Engineer: The site mixes exposed hydrophobic side chains with acidic and basic ones, so a binder has to cover the greasy parts without stranding a charge. The target is shikimate kinase from Porphyromonas, possibly just one domain of it.

Target sequence: MTLYLVGYMSAGKSTVGRMLAELLGYEFVDTDIYIESRFRQRVSDLFRLHGEEYFRQKERMILEEIAGLPDAVIATGGGLPVYHDNMDILLESGTVLYLRYSSEVLAQRLELTKRTRPSVAHLSGDELRQHIEESMRLRDPIYSRAHRIIDMEALAKQGISSETKIAHWIAQQLAAAE

Starting minibinder, 65 residues: MSEVDFEKYLKILKEILKELGVEDVDEEQIEKLFFIFFQYLRFSKSEEEAVKYFKRRIKRYIKKQ

This is the structural model for those sequences.
Amino acid sequence: MTLYLVGYMSAGKSTVGRMLAELLGYEFVDTDIYIESRFRQRVSDLFRLHGEEYFRQKERMILEEIAGLPDAVIATGGGLPVYHDNMDILLESGTVLYLRYSSEVLAQRLELTKRTRPSVAHLSGDELRQHIEESMRLRDPIYSRAHRIIDMEALAKQGISSETKIAHWIAQQLAAAE
Amino acid sequence: MSEVDFEKYLKILKEILKELGVEDVDEEQIEKLFFIFFQYLRFSKSEEEAVKYFKRRIKRYIKKQ
């Protein structure tokens, strides 16, 4: 089975995805790291030197290389599902899981890690929250096409808030649906 | 800056493959193995840990071929 994780930056896709892959005995792929490995450049350098469209074209190239990879959990970059028909490719080649947080919670999570994220490092407080809200107005409808929407805040209210517990919960849901 | 780092890690990968007796690997296989190794480098606390995890996983990759 091919599993894709979609969602905004700081939604925990790579961490949850790595743990889920381990639990399932699957391979793990982070698409941003795959791009860096494949093209021998950091994602930040690809954007800075060549611009967003160039990066999205490279992202599409690697998607075509890995789409439908059997027994794999694929953590997608936040913009991957939004570009052209990439979301259709994900939906047609595997099972798509949306790790969904509200814009408010995404802002809180990004405040803790934004120093390593140049695109938002200069934003804080209401500016950061408003930036995320504007981005998510476009992205949330696309992510919401996923086969399963994982309400991360609802899980946290049930005491399922660590990435380890979230990965176990997802694995249990997938097993129950068989 | 970043190209130097990638060349270093590719050399380390080839040394690991030699140590494990993995020979006659074509370019496509090298790229797949480099990705696996590079991903461990990004997630591990140290290069030493990444090498340890990579060696553990490489046998699964080879068996699936």

Analyst: Nothing here is measured; every structure and binding outcome is a model's prediction. The binder's second helix lies against a target helix carrying I33, Y34, E36 and S37, flanked by a strand from E27 to D30 and a loop from R40 to R42. Each step is compared with the reference, the best design so far.

Engineer: The first step is F34H+F35M. Binder F34 packs against target S37 and R40, and binder F35 against target V29, I33, Y34 and S37. Does the pair improve predicted binding, or is it a liability?

Analyst: It's a large predicted liability, and the variant has no reliable placement on the target. Histidine is more polar and methionine lacks a flat ring, so either could weaken the packing.

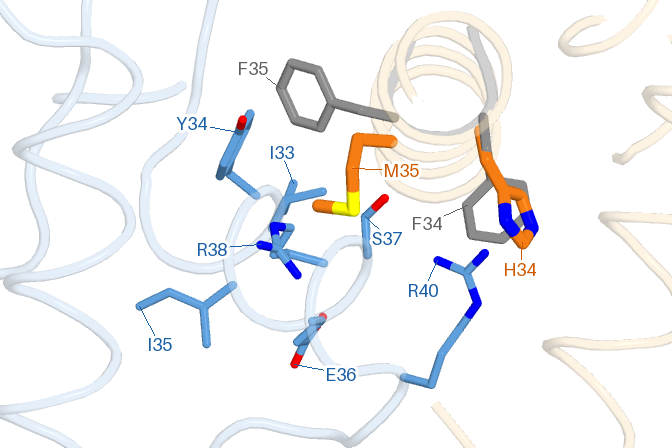
F34H+F35M overlaid on the reference pose near target I33, Y34, S37 and R40, with old side chains gray, new ones orange and target residues blue. The close-ups each come from a single predicted structure, whose polar contacts are dashed; a bond that most other predictions lack is treated as absent in the text.

Engineer: Take F34Y alone, at the ring touching target S37 and R40. For predicted binding, an upgrade or a downgrade?

Analyst: A steep downgrade, with no dependable pose. Tyrosine adds only a hydroxyl, so I infer that this spot has little tolerance for extra length or polarity.

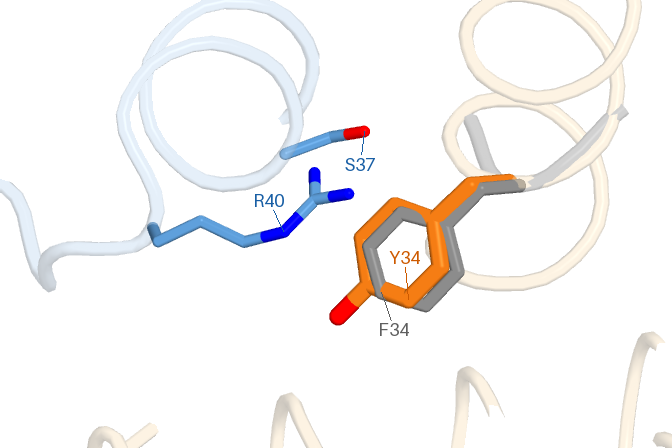
F34Y overlaid on the reference pose beside target S37 and R40.

Engineer: F6, on the binder's first helix, rests against target E36, R40 and Q41. Is binding lost with F6N?

Analyst: Yes, predicted binding declines sharply, and the docking becomes uncertain. Those target residues are polar at their tips but have hydrocarbon stems, which a ring probably covers better than a short amide can.

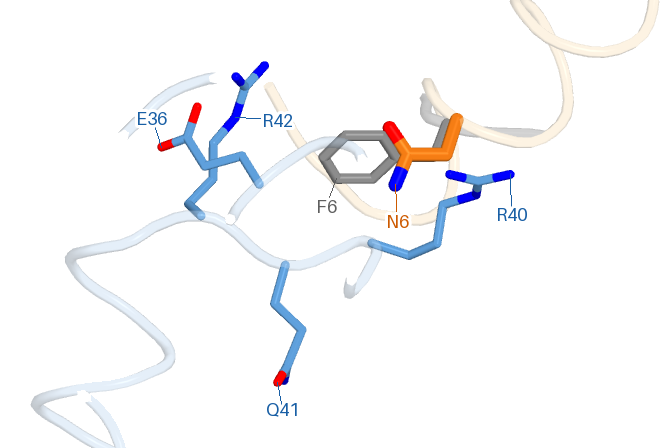
F6N overlaid on the reference pose among target E36, R40, Q41 and R42.

Engineer: How does binding shift, if at all, with F6V, replacing that same ring against target E36, R40 and Q41?

Analyst: It shifts far downward in the prediction, again without a trustworthy pose. Valine is hydrophobic, so that property alone is not enough. Both replacements are smaller than phenylalanine, which suggests that reach or ring shape matters.

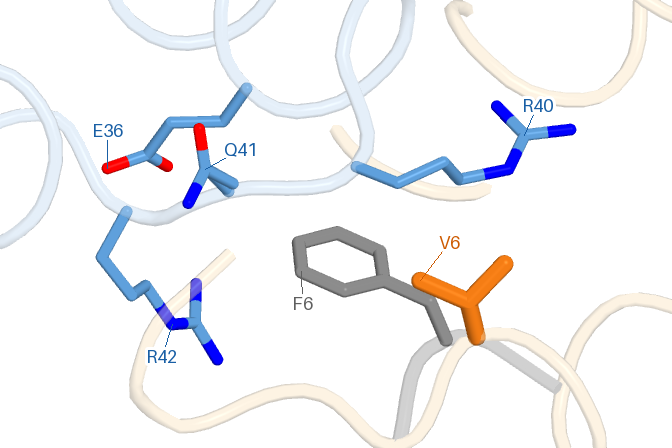
F6V overlaid on the reference pose among target E36, R40, Q41 and R42.

Engineer: I only have budget for variants that improve binding. Binder L10 just grazes target R40, while F35 sits on target V29, I33, Y34 and S37. Does L10A+F35Y qualify?

Analyst: It doesn't; computed binding goes far down, and no clear pose emerges. The hydroxyl may suit that largely hydrophobic patch poorly, or trimming L10 may loosen the binder's own fold. This step cannot separate the two.

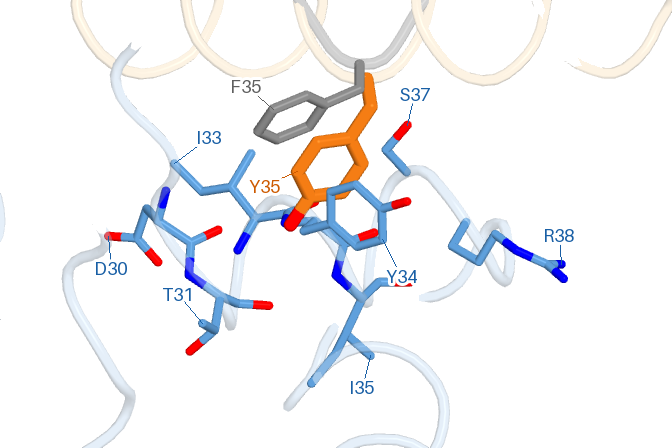
F35Y overlaid on the reference pose near target I33, Y34 and S37.

Engineer: Assess whether F6M+F35L damages binding. Binder F6 covers target E36, R40 and Q41, and F35 covers target V29, I33, Y34 and S37.

Analyst: It does; modelled binding suffers badly, and the binder's position is unresolved. Both replacements stay hydrophobic, so the loss may reflect missing ring surface at either position or both.

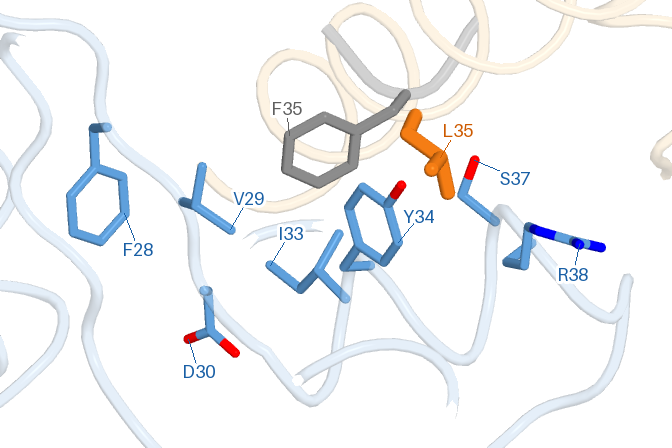
F35L overlaid on the reference pose near target V29, I33, Y34 and S37.

Engineer: Y61, on the binder's third helix, has no consistent contact with the target. Does Y61R improve binding, or is it a liability?

Analyst: It improves predicted binding and becomes the reference. R61 forms a salt bridge with target E27, which binder R57 also pairs with in the starting design. A long, positive side chain plausibly reaches an acid that the tyrosine left unused.

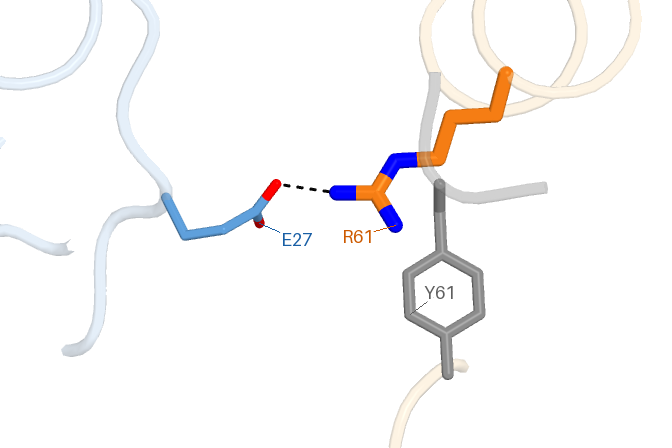
Y61R beside target E27, with the old binder overlaid on the new pose.

Engineer: With R61 in place, consider F34Y again, where the phenylalanine still meets target S37 and R40. Upgrade or downgrade?

Analyst: A large predicted downgrade, with no settled pose. The gain on the third helix does not appear to make the hydroxyl any more acceptable.

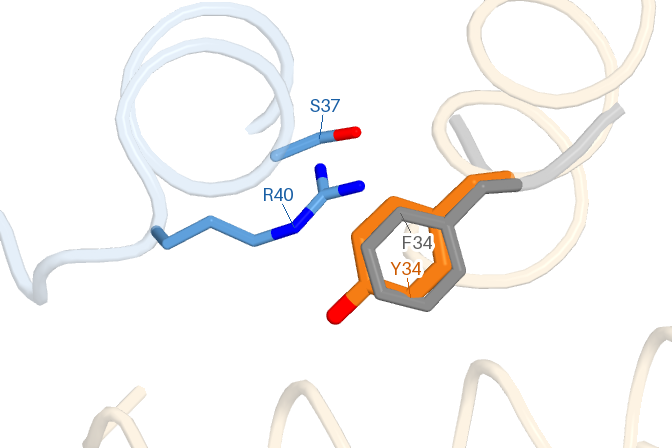
F34Y overlaid on the reference pose next to target S37 and R40.

Engineer: Next is F38Y+F43L. Binder F38 packs against target I33, E36 and S37, and binder F43 against target S14, R18, F28 and I33. Is binding lost?

Analyst: No, the prediction is a gain, and both mutations join Y61R in the reference. Y38 keeps the ring's contacts and adds a hydrogen bond to target E36. L43 holds on to target F28 and I33 but gives up S14 and R18. A hydroxyl with an acidic partner is an attractive explanation, though leucine may also fit better, and neither mutation appears alone.

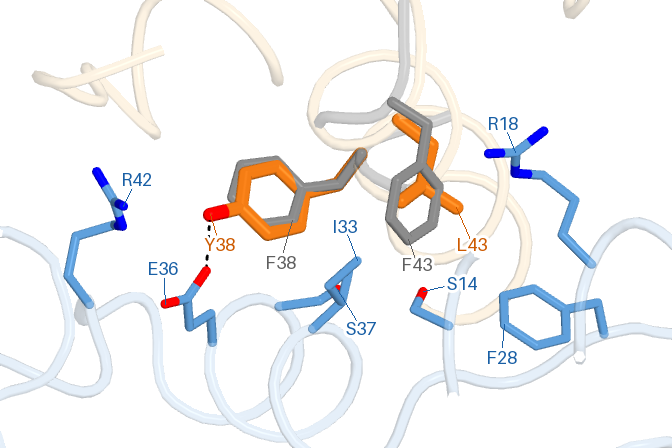
F38Y+F43L with target S14, R18, F28, I33, E36 and S37.

Engineer: Binder L43 now touches target F28 and I33, and F35 spans target V29, I33, Y34 and S37. How does binding shift with F35I+L43M?

Analyst: It shifts well downward in the model. I35 keeps target Y34 and S37 but loses V29 and I33, and binder F34 comes away from target R40. M43 retains the leucine's contacts and adds target R18. The lost packing points toward isoleucine being too short, although methionine is not cleared.

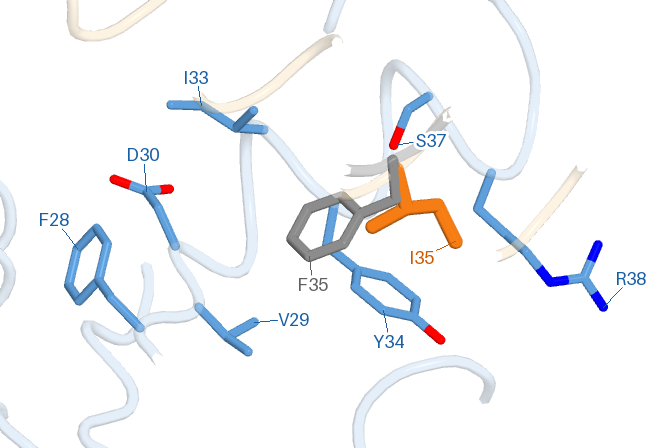
F35I near target V29, I33, Y34 and S37.

Engineer: Binder I12, on the first helix, makes no lasting target contact. On my improvements-only budget, does I12L qualify?

Analyst: It doesn't; predicted binding is about flat, so the reference keeps I12. Leucine makes no lasting contact either, and little change is expected from swapping similar side chains away from the interface.

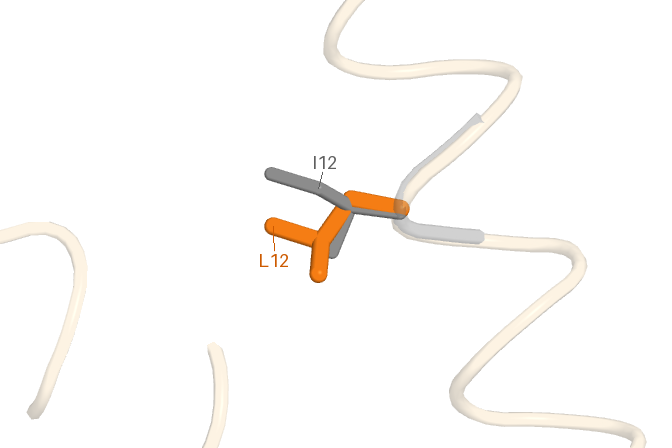
I12L, with no target residue close enough to be drawn.

Engineer: Assess whether K32H+F34Y damages binding. Binder K32 has no regular partner on the target, and F34 lies against target S37 and R40.

Analyst: It does; computed binding suffers heavily. H32 finds no partner, and Y34 on the binder keeps target S37 but loses R40. Binder E31 also loses its salt bridge to R40, and binder F6 loses target E36 and Q41. Given the results for F34Y alone, tyrosine is the likely cause, perhaps by disturbing the contacts clustered around R40.

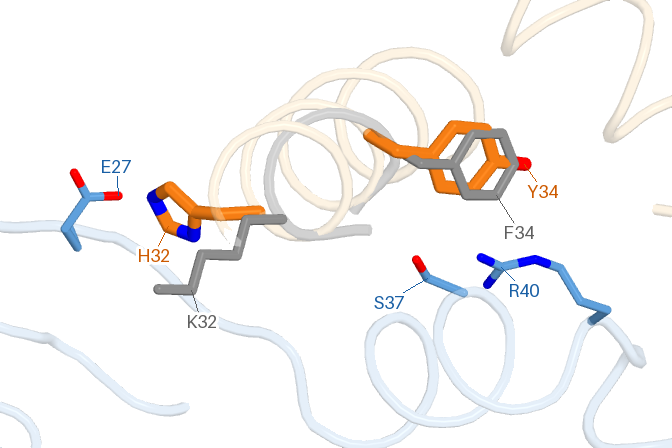
K32H+F34Y with target E27, S37 and R40.

Engineer: Binder R42 packs on target I33 and forms a salt bridge with target E36, but sits near the target's own R42, a like charge. F34 contacts target S37 and R40. Is F34A+R42E an improvement or a liability?

Analyst: A severe predicted liability, with no credible pose. Glutamate would relieve the repulsion between arginines but put an acid beside target E36, while alanine removes the ring at binder position 34. Either could account for it.

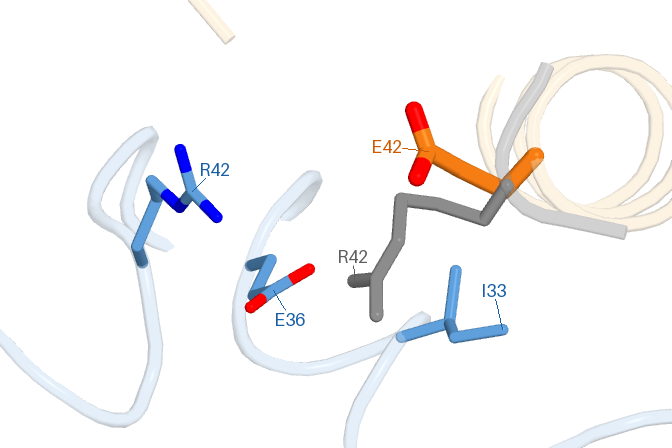
R42E with target I33, E36 and R42.

Engineer: F35E+L43E replaces the binder's ring on target V29, I33, Y34 and S37, and its leucine on target F28 and I33. Upgrade or downgrade?

Analyst: A major predicted downgrade, and the binder finds no definite placement. Burying carboxylates against hydrophobic surface costs them their water and offers little in return, which probably applies at both positions.

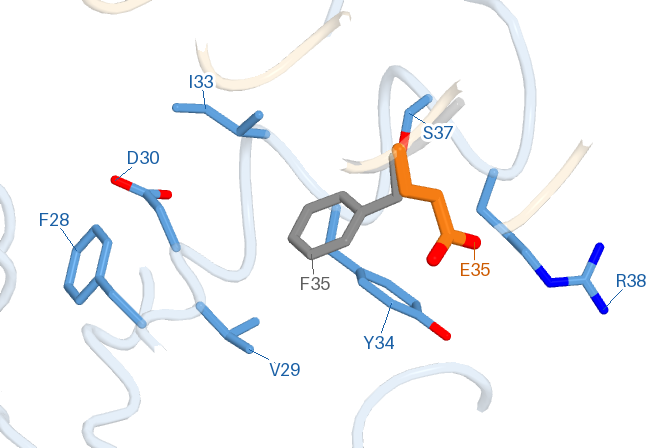
F35E near target V29, D30, I33, Y34 and S37.

Engineer: Is binding lost with F34R+R42S? Binder F34 leans on target S37 and R40, and binder R42 on target I33 and E36.

Analyst: Yes, it is predicted to fall a long way, leaving the pose in doubt. Arginine at binder position 34 would face the positive target R40, and serine cannot replace the salt bridge to target E36. Their shares of the loss are unknown.

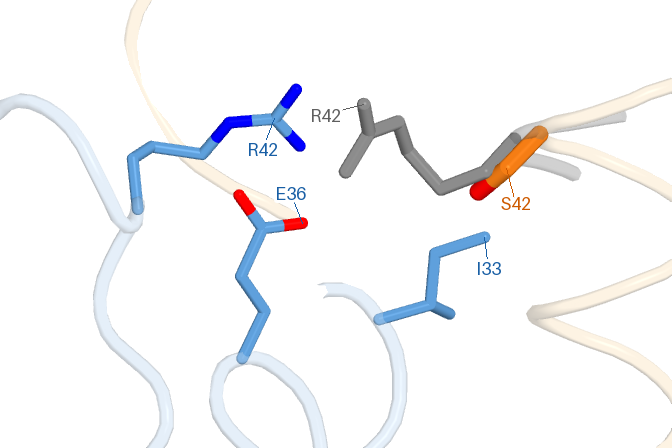
R42S with target I33, E36 and R42.

Engineer: Binder E31 forms a salt bridge with target R40, and F35 packs on target V29, I33, Y34 and S37. How does binding shift with E31W+F35M?

Analyst: Strongly downward, by the prediction. W31 packs against target R38 and R40 in place of the salt bridge. M35 touches target Y34, S37 and R38 but leaves V29 and I33, and binder F34 loses target R40. The new packing apparently fails to repay what is given up.

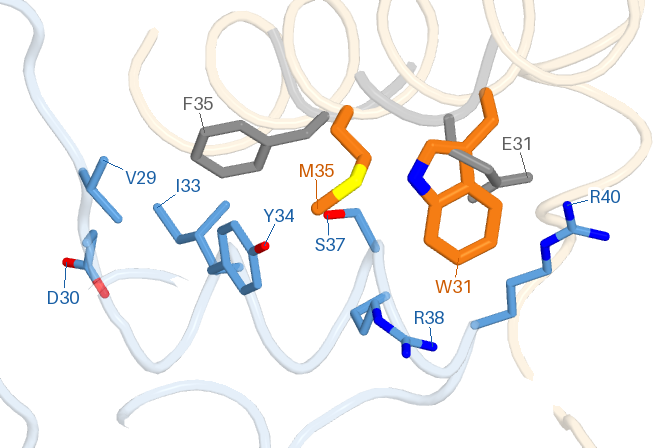
E31W+F35M with target V29, I33, Y34, S37, R38 and R40.

Engineer: Which design comes out best overall?

Analyst: The one carrying F38Y+F43L+Y61R. It is predicted to bind far better than the start, and its modelled interface is confident. The salt bridge from binder R61 to target E27 is not among the contacts in the final model, however, so that explanation remains tentative.

Final sequence: MSEVDFEKYLKILKEILKELGVEDVDEEQIEKLFFIFYQYLRLSKSEEEAVKYFKRRIKRRIKKQ

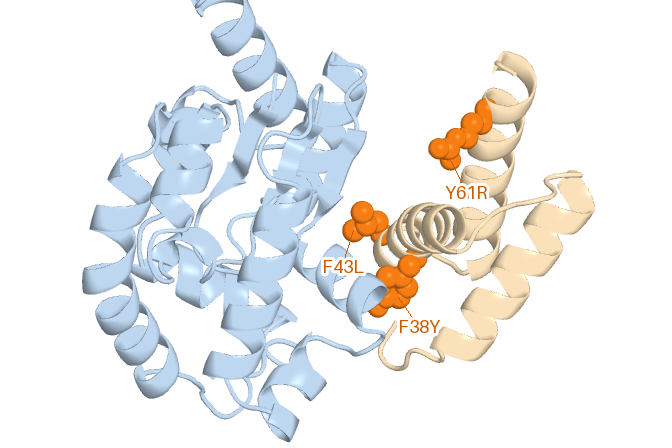
The whole final complex, with the target pale blue, the binder pale orange and the side chains that differ from the start as orange spheres.

Engineer: What does this target want from a binder?

Analyst: The predictions favor phenylalanine at binder positions 6, 34 and 35. F6 and F34 cover the region around target R40, while F35 reaches target V29 and I33. Single mutations support the first two; the case for F35 rests on paired ones. Tyrosine suits binder position 38, where its hydroxyl meets target E36, together with leucine at 43 against target F28 and I33.

Around that packing, the favored design pairs opposite charges: binder E31 with target R40, binder R42 with target E36, and binder R57, possibly helped by R61, with target E27. Binder Q39 hydrogen-bonds to the backbone of target F28 and D30, though no step probes it. The predictions argue against smaller side chains at binder position 6, a hydroxyl at 34, and, less directly, losing the ring at 35, putting acids on the hydrophobic patch or giving up existing salt bridges.